Researcher: How does a small helical binder cover a surface where greasy side chains lie beside acidic ones that are costly to take out of water? The target is a helix-turn-helix domain-containing protein from Mycolicibacterium.

Its sequence: MYYRKRPRQSAVDTALFAERLNNLFATIHPPARGPYRNSEVTQALARRGHVLSDPYLSQLRRGIRTRPSPQTVQQLAEFFGVRTEYLDGRDSRYTRALDGELDWLRLARDESVREVTTALLALPSGVREDLLESTGSLANRGEPAVNHPRGIRLDVVSIDA

The starting two-helix minibinder: SEELKKEYRDFLIAGLKKFVELFKKFLKARASGENPSEAMEELAEYARELMEKMKEYEKRLAAQ

Modelled complex:
């Protein structure tokens, strides 16, 4: 008797759940604060009638617990404002598009990326235009806001005549 | 000193040029439907390295 199923169906879904859940924590939170704490998420779910303990959520995020109920998946997806599809481990047009947007948001929140972008935008216009010749629209398209106020000293990047 | 300011300017121009190149790589991966996470990590890591070196130049200039 031959019986061998590809482990891809269960194992990949399990590994991808924790990865994607942590991606949501890392990227989807109010701009004026850091990521939600586990307790904030579990308290929000409890207010909706779904009991999920902090230790259990921690184990889900660490990959120690691997098969959350469909209701838990749904409630976590609703908390972050995404389709359950993202947490089910599926590979779809939706999940690929969402990963792309979360990567963009992660870059927008990265302090070093923000500070370097600020330095780029503060260059003398001639220098900046030379650097951005094929990406000039990037600076003008309203990319995720460069919202870090900390200036990098740029007065030394003057163009001498 | 004038030499240090020139060194910093040359470093910044070269470093920001590479930052733009890496940003284009990330955008290209997104647009092509490829998984952009590797390009994103490369960009973020380079930004951290560039930022650290910029801070070192700032300290050297402040010490004058």
């Amino acid at each position: 008797m031959y019986y061998r199923k590809r482990p891809r169906q269960s194992a990949v879904d399990t590994a991808l759940f924790a990865e994607r859940l942590n991606n949501l924590f890392a990227t989807i939170h109010p701009p004026a604060r850091g990521p939600y704490r586990n307790s904030e998420v579990t308290q929000a779910l409890a207010r909706r009638g779904h009991v999920l303990s902090d230790p259990y959520l921690s184990q889900l995020r660490r990959g120690i617990r691997t098969r959350p109920s469909p209701q838990t998946v749904q409630q976590l997806a609703e908390f972050f404002g995404v389709r359950t599809e993202y947490l089910d481990g599926r590979d779809s047009r939706y999940t690929r598009a969402l990963d792309g947007e979360l990567d963009w948001l992660r870059l927008a929140r990265d302090e070093s990326v923000r500070e370097v972008t600020t330095a780029l935008l503060a260059l003398p216009s001639g220098v900046r235009e030379d650097l951005l010749e094929s990406t000039g629209s990037l600076a003008n398209r309203g990319e995720p806001a460069v919202n870090h106020p900390r200036g990098i000293r740029l007065d030394v990047v003057s163009i001498d005549a | 000193s004038e030499e240090l300011k020139k060194e910093y300017r040359d470093f910044l121009i070269a470093g920001l040029k590479k930052f733009v190149e890496l940003f284009k790589k990330f955008l290209k991966a997104r647009a092509s439907g490829e998984n952009p996470s590797e390009a994103m990590e490369e960009l973020a890591e380079y930004a951290r390295e560039l930022m650290e070196k910029m801070k070192e130049y700032e300290k050297r200039l402040a010490a004058q």

Modeller: The structures and binding effects here are computed, and would need confirming by experiment.

Researcher: What do E3->A, R9->A and M51->G do together in the binder?

Modeller: Predicted binding is about unchanged, so the start remains the working design. Position 3 has no lasting contact either way, and alanine 9 still meets target V157. Glycine gives up the methionine's packing against target S112, E115 and I152, apparently at little net cost.

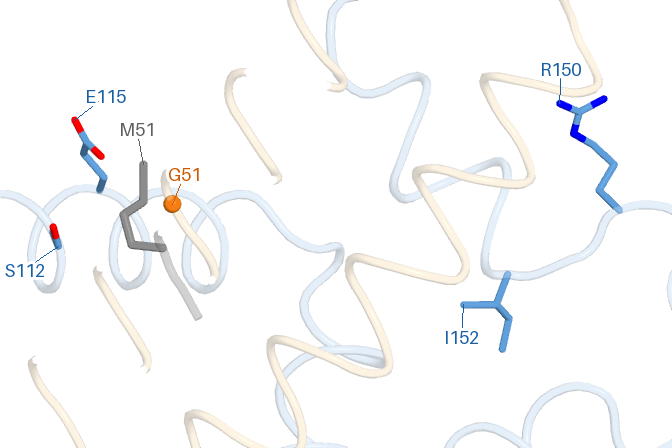
M51->G near target S112, E115 and I152, with the old side chain gray, the new residue orange and the target blue. Throughout, dashed lines are the polar contacts of just the one model drawn; some don't hold up in repeat predictions, and the text doesn't count them.

Researcher: And Y8->L, A47->L and L50->V?

Modeller: That mutant is a poorer predicted binder. Originally Y8 rests on target V156, A47 on S112 and V113, and L50 on V116. The mutant cannot be placed reliably, so its contacts offer no explanation.

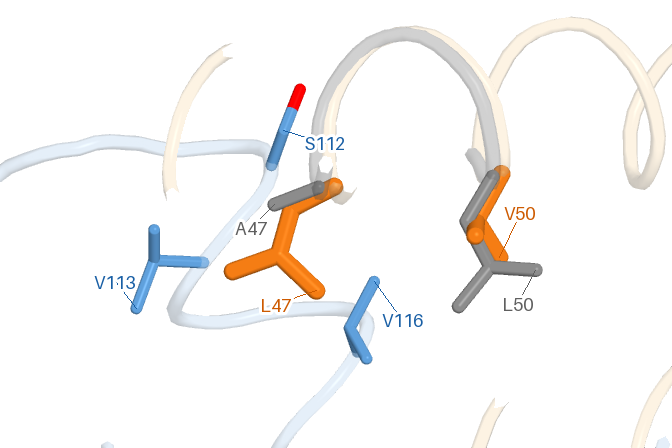
A47->L and L50->V overlaid on the earlier pose, near target S112, V113 and V116.

Researcher: What about I13->L, in the first helix?

Modeller: It gives a better predicted binder and becomes the working design. Isoleucine only grazes target V127 and L131, whereas leucine settles against L123. Moving the branch farther from the backbone probably suits this nonpolar patch.

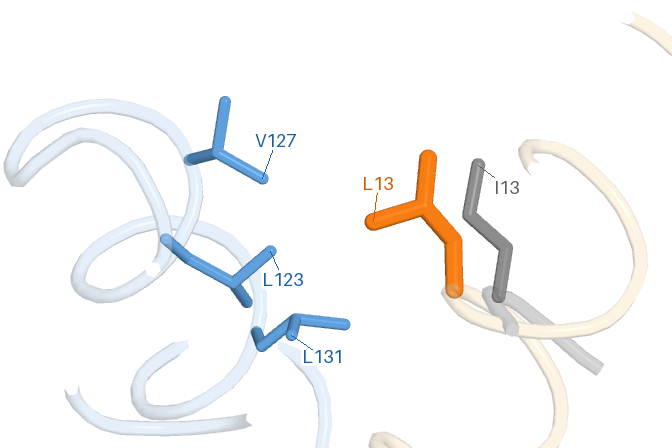
I13->L among target L123, V127 and L131.

Researcher: And S37->R, in the second helix?

Modeller: This is a better predicted binder too, and is carried forward. Serine hardly reaches target D103. Arginine lies against it and forms salt bridges with target E19, D99 and D103, so its length and positive charge appear to complement this acidic cluster.

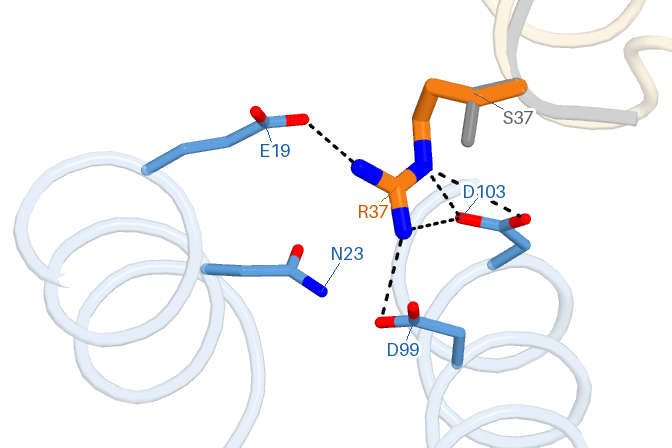
S37->R near target E19, D99 and D103, with the old binder overlaid on the new pose.

Researcher: How does K17->A fare?

Modeller: It is a comparable predicted binder, so lysine stays. Alanine mostly loses the packing on target L131 and T135, while binder R30 gains a salt bridge to target E101, which may compensate.

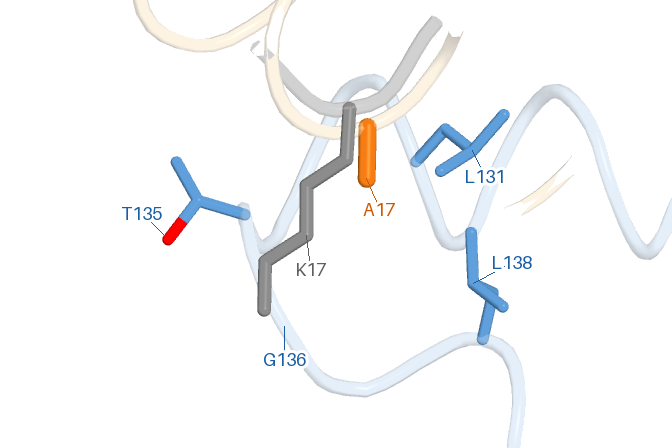
K17->A beside target L131, T135 and L138.

Researcher: What happens with L27->S, P36->S and A44->L?

Modeller: The result is a better predicted binder, and all three enter the working design. Position 27 lets go of target W104, but S36 adds a hydrogen bond to target D103, and L44 lies against target L107 and D110, where alanine made little contact. Binder R37 also gains a backbone hydrogen bond with D103, and binder R48 a salt bridge to D110. No single substitution can take the credit.

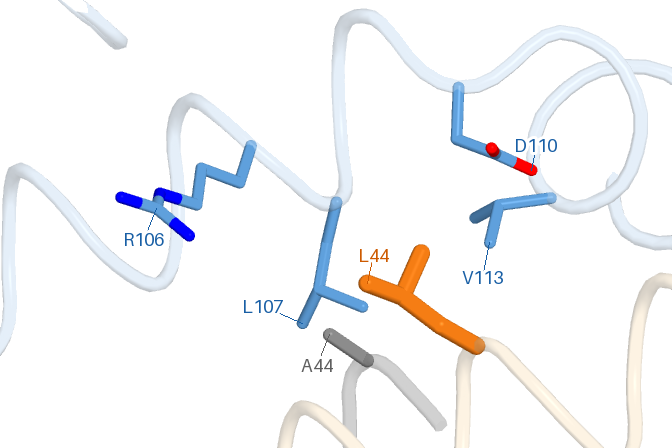
A44->L near target L107, D110 and V113.

Researcher: Next door, L43->F?

Modeller: That makes a poorer predicted binder. The ring keeps target L107 and reaches V113, but binder F26, S36 and R37 each lose an interaction with target D103. The added bulk may disturb the neighboring fit.

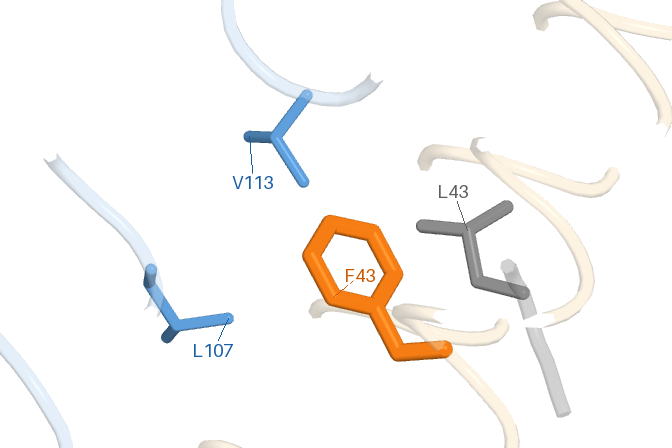
L43->F beside target L107 and V113.

Researcher: What of F26->P with R30->E?

Modeller: It is a far poorer predicted binder, and its pose moves. F26 spans target D103, W104 and L107, while proline retains only W104. Glutamate trades arginine's hydrogen bond to the target G100 backbone for one to W104, and binder S36 and R37 lose hydrogen bonds with D103. Proline could distort the helix, and the acidic surroundings could repel glutamate.

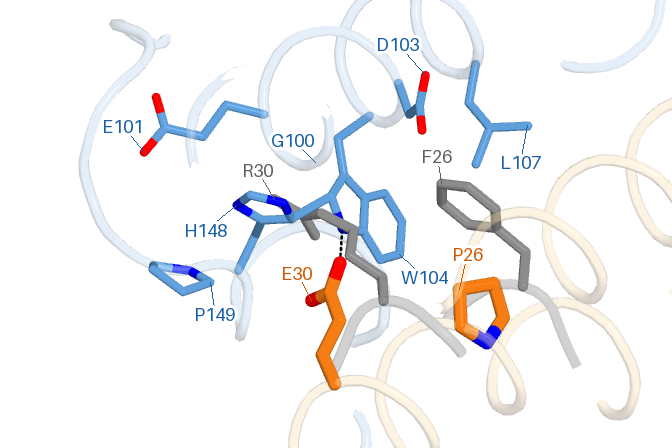
F26->P and R30->E near target G100, D103, W104 and L107.

Researcher: And L43->Q?

Modeller: Predicted binding holds level, and leucine stays. Glutamine still leans on target L107, suggesting that this position accepts polarity more readily than a bulky ring.

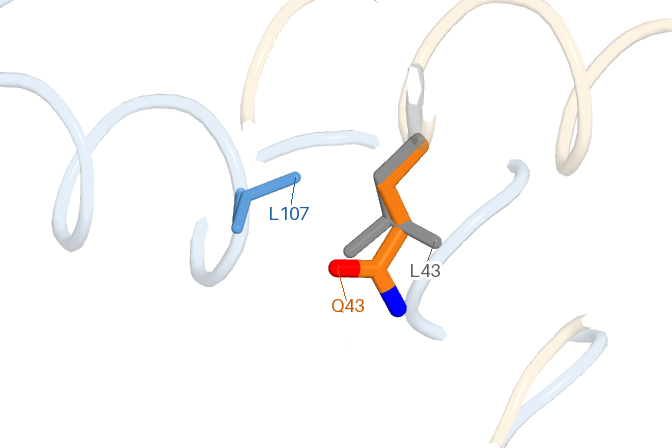
L43->Q by target L107, with the old binder overlaid on the new pose.

Researcher: How about K17->Q, V20->W and S36->Y?

Modeller: Together they give a poorer predicted binder. Valine nestles among target L120, L131, L132 and T135, but tryptophan keeps only L131 and L132. Q17 hydrogen bonds to target S134 and Y36 to target D103, yet binder R37 loses its bridge to target D99. Either large ring might be a misfit.

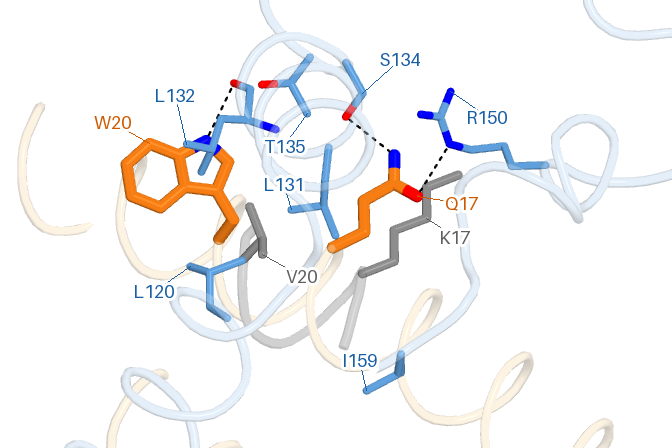
V20->W and K17->Q near target L120, L131, L132, S134 and T135.

Researcher: What does M51->S do?

Modeller: It leaves predicted binding much the same and is not kept. Serine still touches target S112 and replaces packing on E115 with a hydrogen bond, while binder K55 gains a salt bridge to E115. It looks like an even exchange.

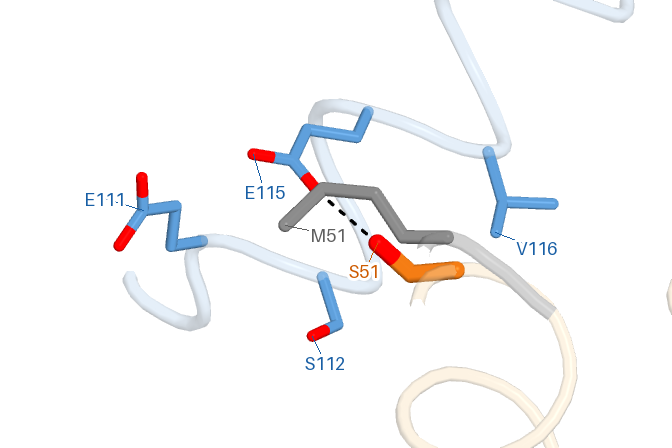
M51->S beside target S112 and E115.

Researcher: And K28->I?

Modeller: Neither a better nor a poorer predicted binder, so the working design stands. That fits a position where neither side chain steadily touches the target.

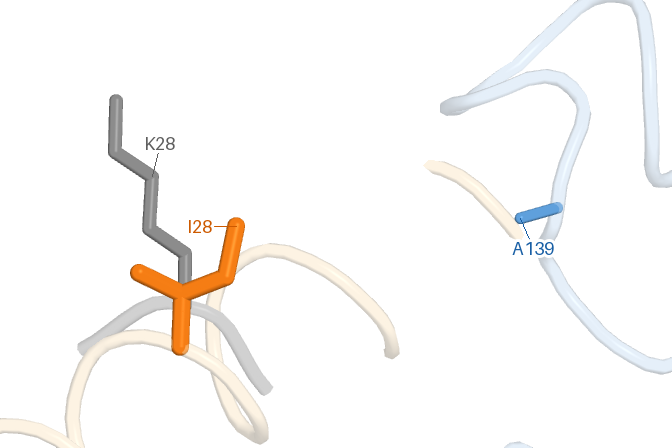
K28->I with target A139.

Researcher: What about A31->D with M51->L?

Modeller: This pair yields a better predicted binder and is carried forward. Position 31 stays off the interface, and leucine covers target S112 and E115 as methionine does. Binder R30 even loses its hydrogen bond to target G100, so the contacts don't explain the gain.

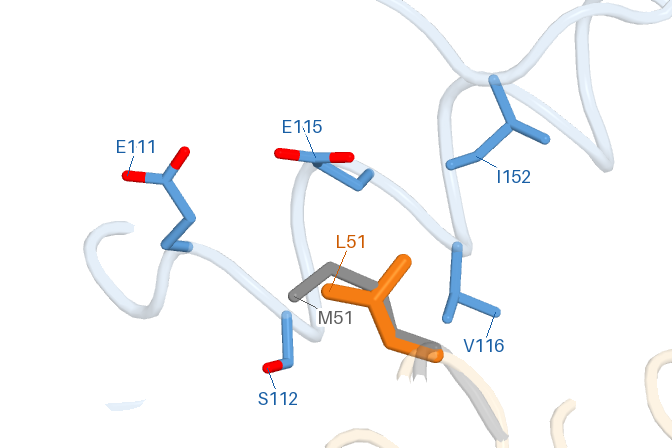
M51->L near target S112, E115 and V116.

Researcher: How does the binder take F19->K?

Modeller: It becomes a far poorer predicted binder, with no dependable pose. Phenylalanine covers target V113 and V116, and a charged side chain probably cannot replace it against those valines.

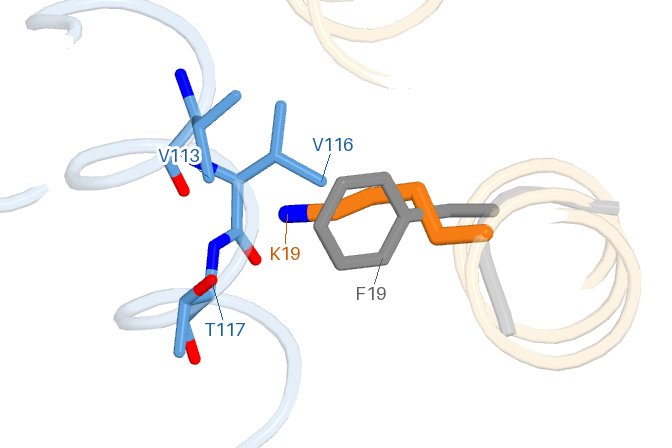
F19->K overlaid on the earlier pose, near target V113, V116 and T117.

Researcher: And R37->K, L44->Y and L51->N?

Modeller: A far poorer predicted binder results. Lysine keeps the charge but loses the salt bridges to target D99 and D103. Tyrosine hydrogen bonds to the backbone of target R106 and L107, and asparagine to target S112, but the binder shifts and its F19 leaves target V113. The new bonds apparently fail to repay these losses, though the substitutions' effects cannot be separated.

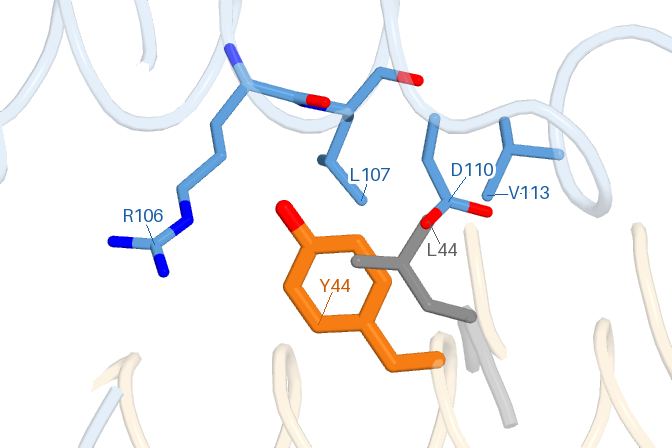
L44->Y among target R106, L107, D110 and V113.

Researcher: What comes of Y8->A with E58->K?

Modeller: An equivalent predicted binder, which is not adopted. Both positions touch the target's tail in the starting design, but neither holds a steady contact in the working design or this mutant.

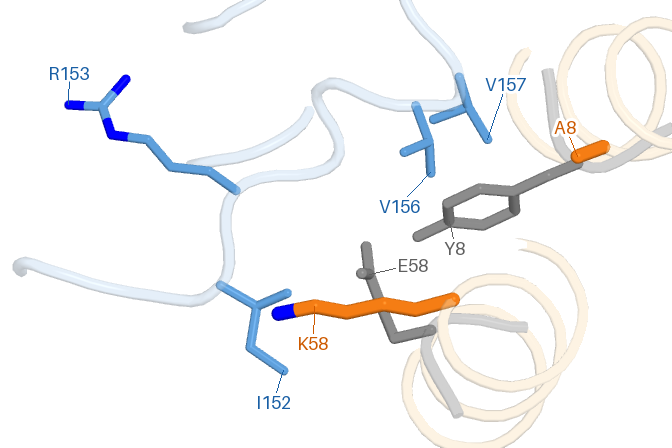
Y8->A and E58->K with target R153, V156 and V157.

Researcher: And F26->I with M40->K?

Modeller: That is a far poorer predicted binder. Both original side chains press on target L107, and neither replacement does. Isoleucine keeps only target W104, while lysine lies along target D103 and W104 and hydrogen bonds to the G100 backbone. Losing nonpolar cover over L107 is a plausible cause.

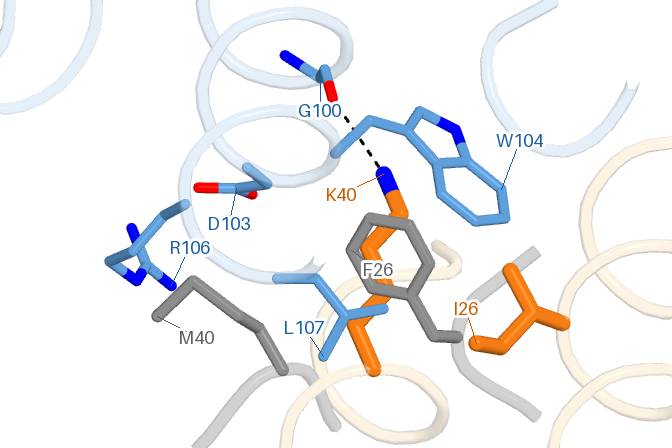
F26->I and M40->K near target G100, D103, W104 and L107.

Researcher: What about A47->I?

Modeller: This substitution alone makes a far poorer predicted binder. Isoleucine still meets target S112 and V113, but binder L13, K17 and F19 lose target L123, L131 and V113, respectively. It probably wedges the surfaces apart, which would also fit the earlier mutant with leucine here.

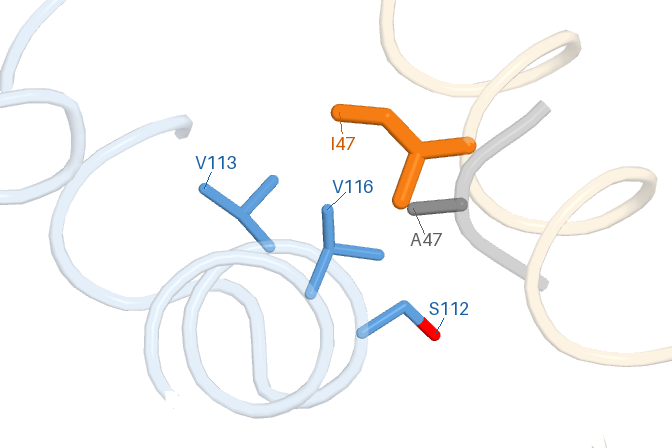
A47->I beside target S112, V113 and V116.

Researcher: And F26->A with M40->F?

Modeller: The mutant is a far poorer predicted binder. F40 takes over target D103, W104 and L107, but A26 makes no lasting contact, and binder S36 loses its hydrogen bond to D103. A ring on the other helix seemingly cannot replace the original pair.

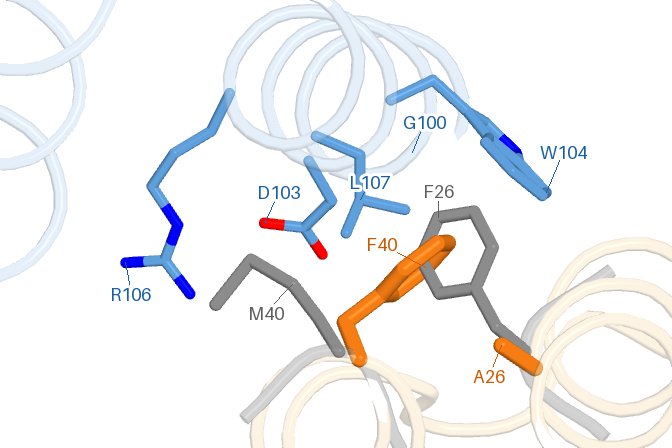
F26->A and M40->F near target D103, W104, R106 and L107.

Researcher: Which design comes out best overall?

Modeller: The one carrying I13->L, L27->S, A31->D, P36->S, S37->R, A44->L and M51->L. It is a far better predicted binder than the start, with a confidently modelled interface.

Its sequence: SEELKKEYRDFLLAGLKKFVELFKKFSKARDSGENSREAMEELLEYARELLEKMKEYEKRLAAQ

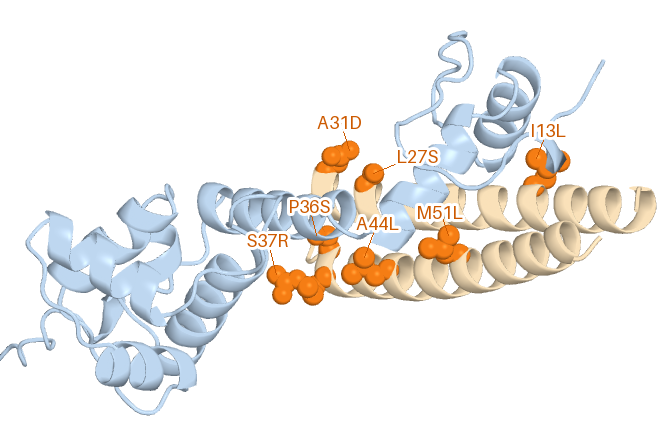
The final complex, with the target pale blue, the binder pale orange and side chains that differ from the start as orange spheres.

Researcher: So what does this target want from a binder?

Modeller: The predictions favor a closely fitted nonpolar face. Binder L13, L16 and V20 meet the target's leucine patch around L120, L123 and L131, and binder F19 covers target V113 and V116. Binder F26, M40 and L44 surround target L107, with F26 also on W104. At the acidic edge, they favor arginine at binder position 37, bridging to target D99 and D103, with S36 hydrogen bonding alongside.

Binder positions 8, 17, 28, 51 and 58 appear more forgiving. The predictions favor keeping alanine at 47, and avoiding a large ring at 43 and possibly 20, a lysine at 19, or replacement of the F26 and M40 pair.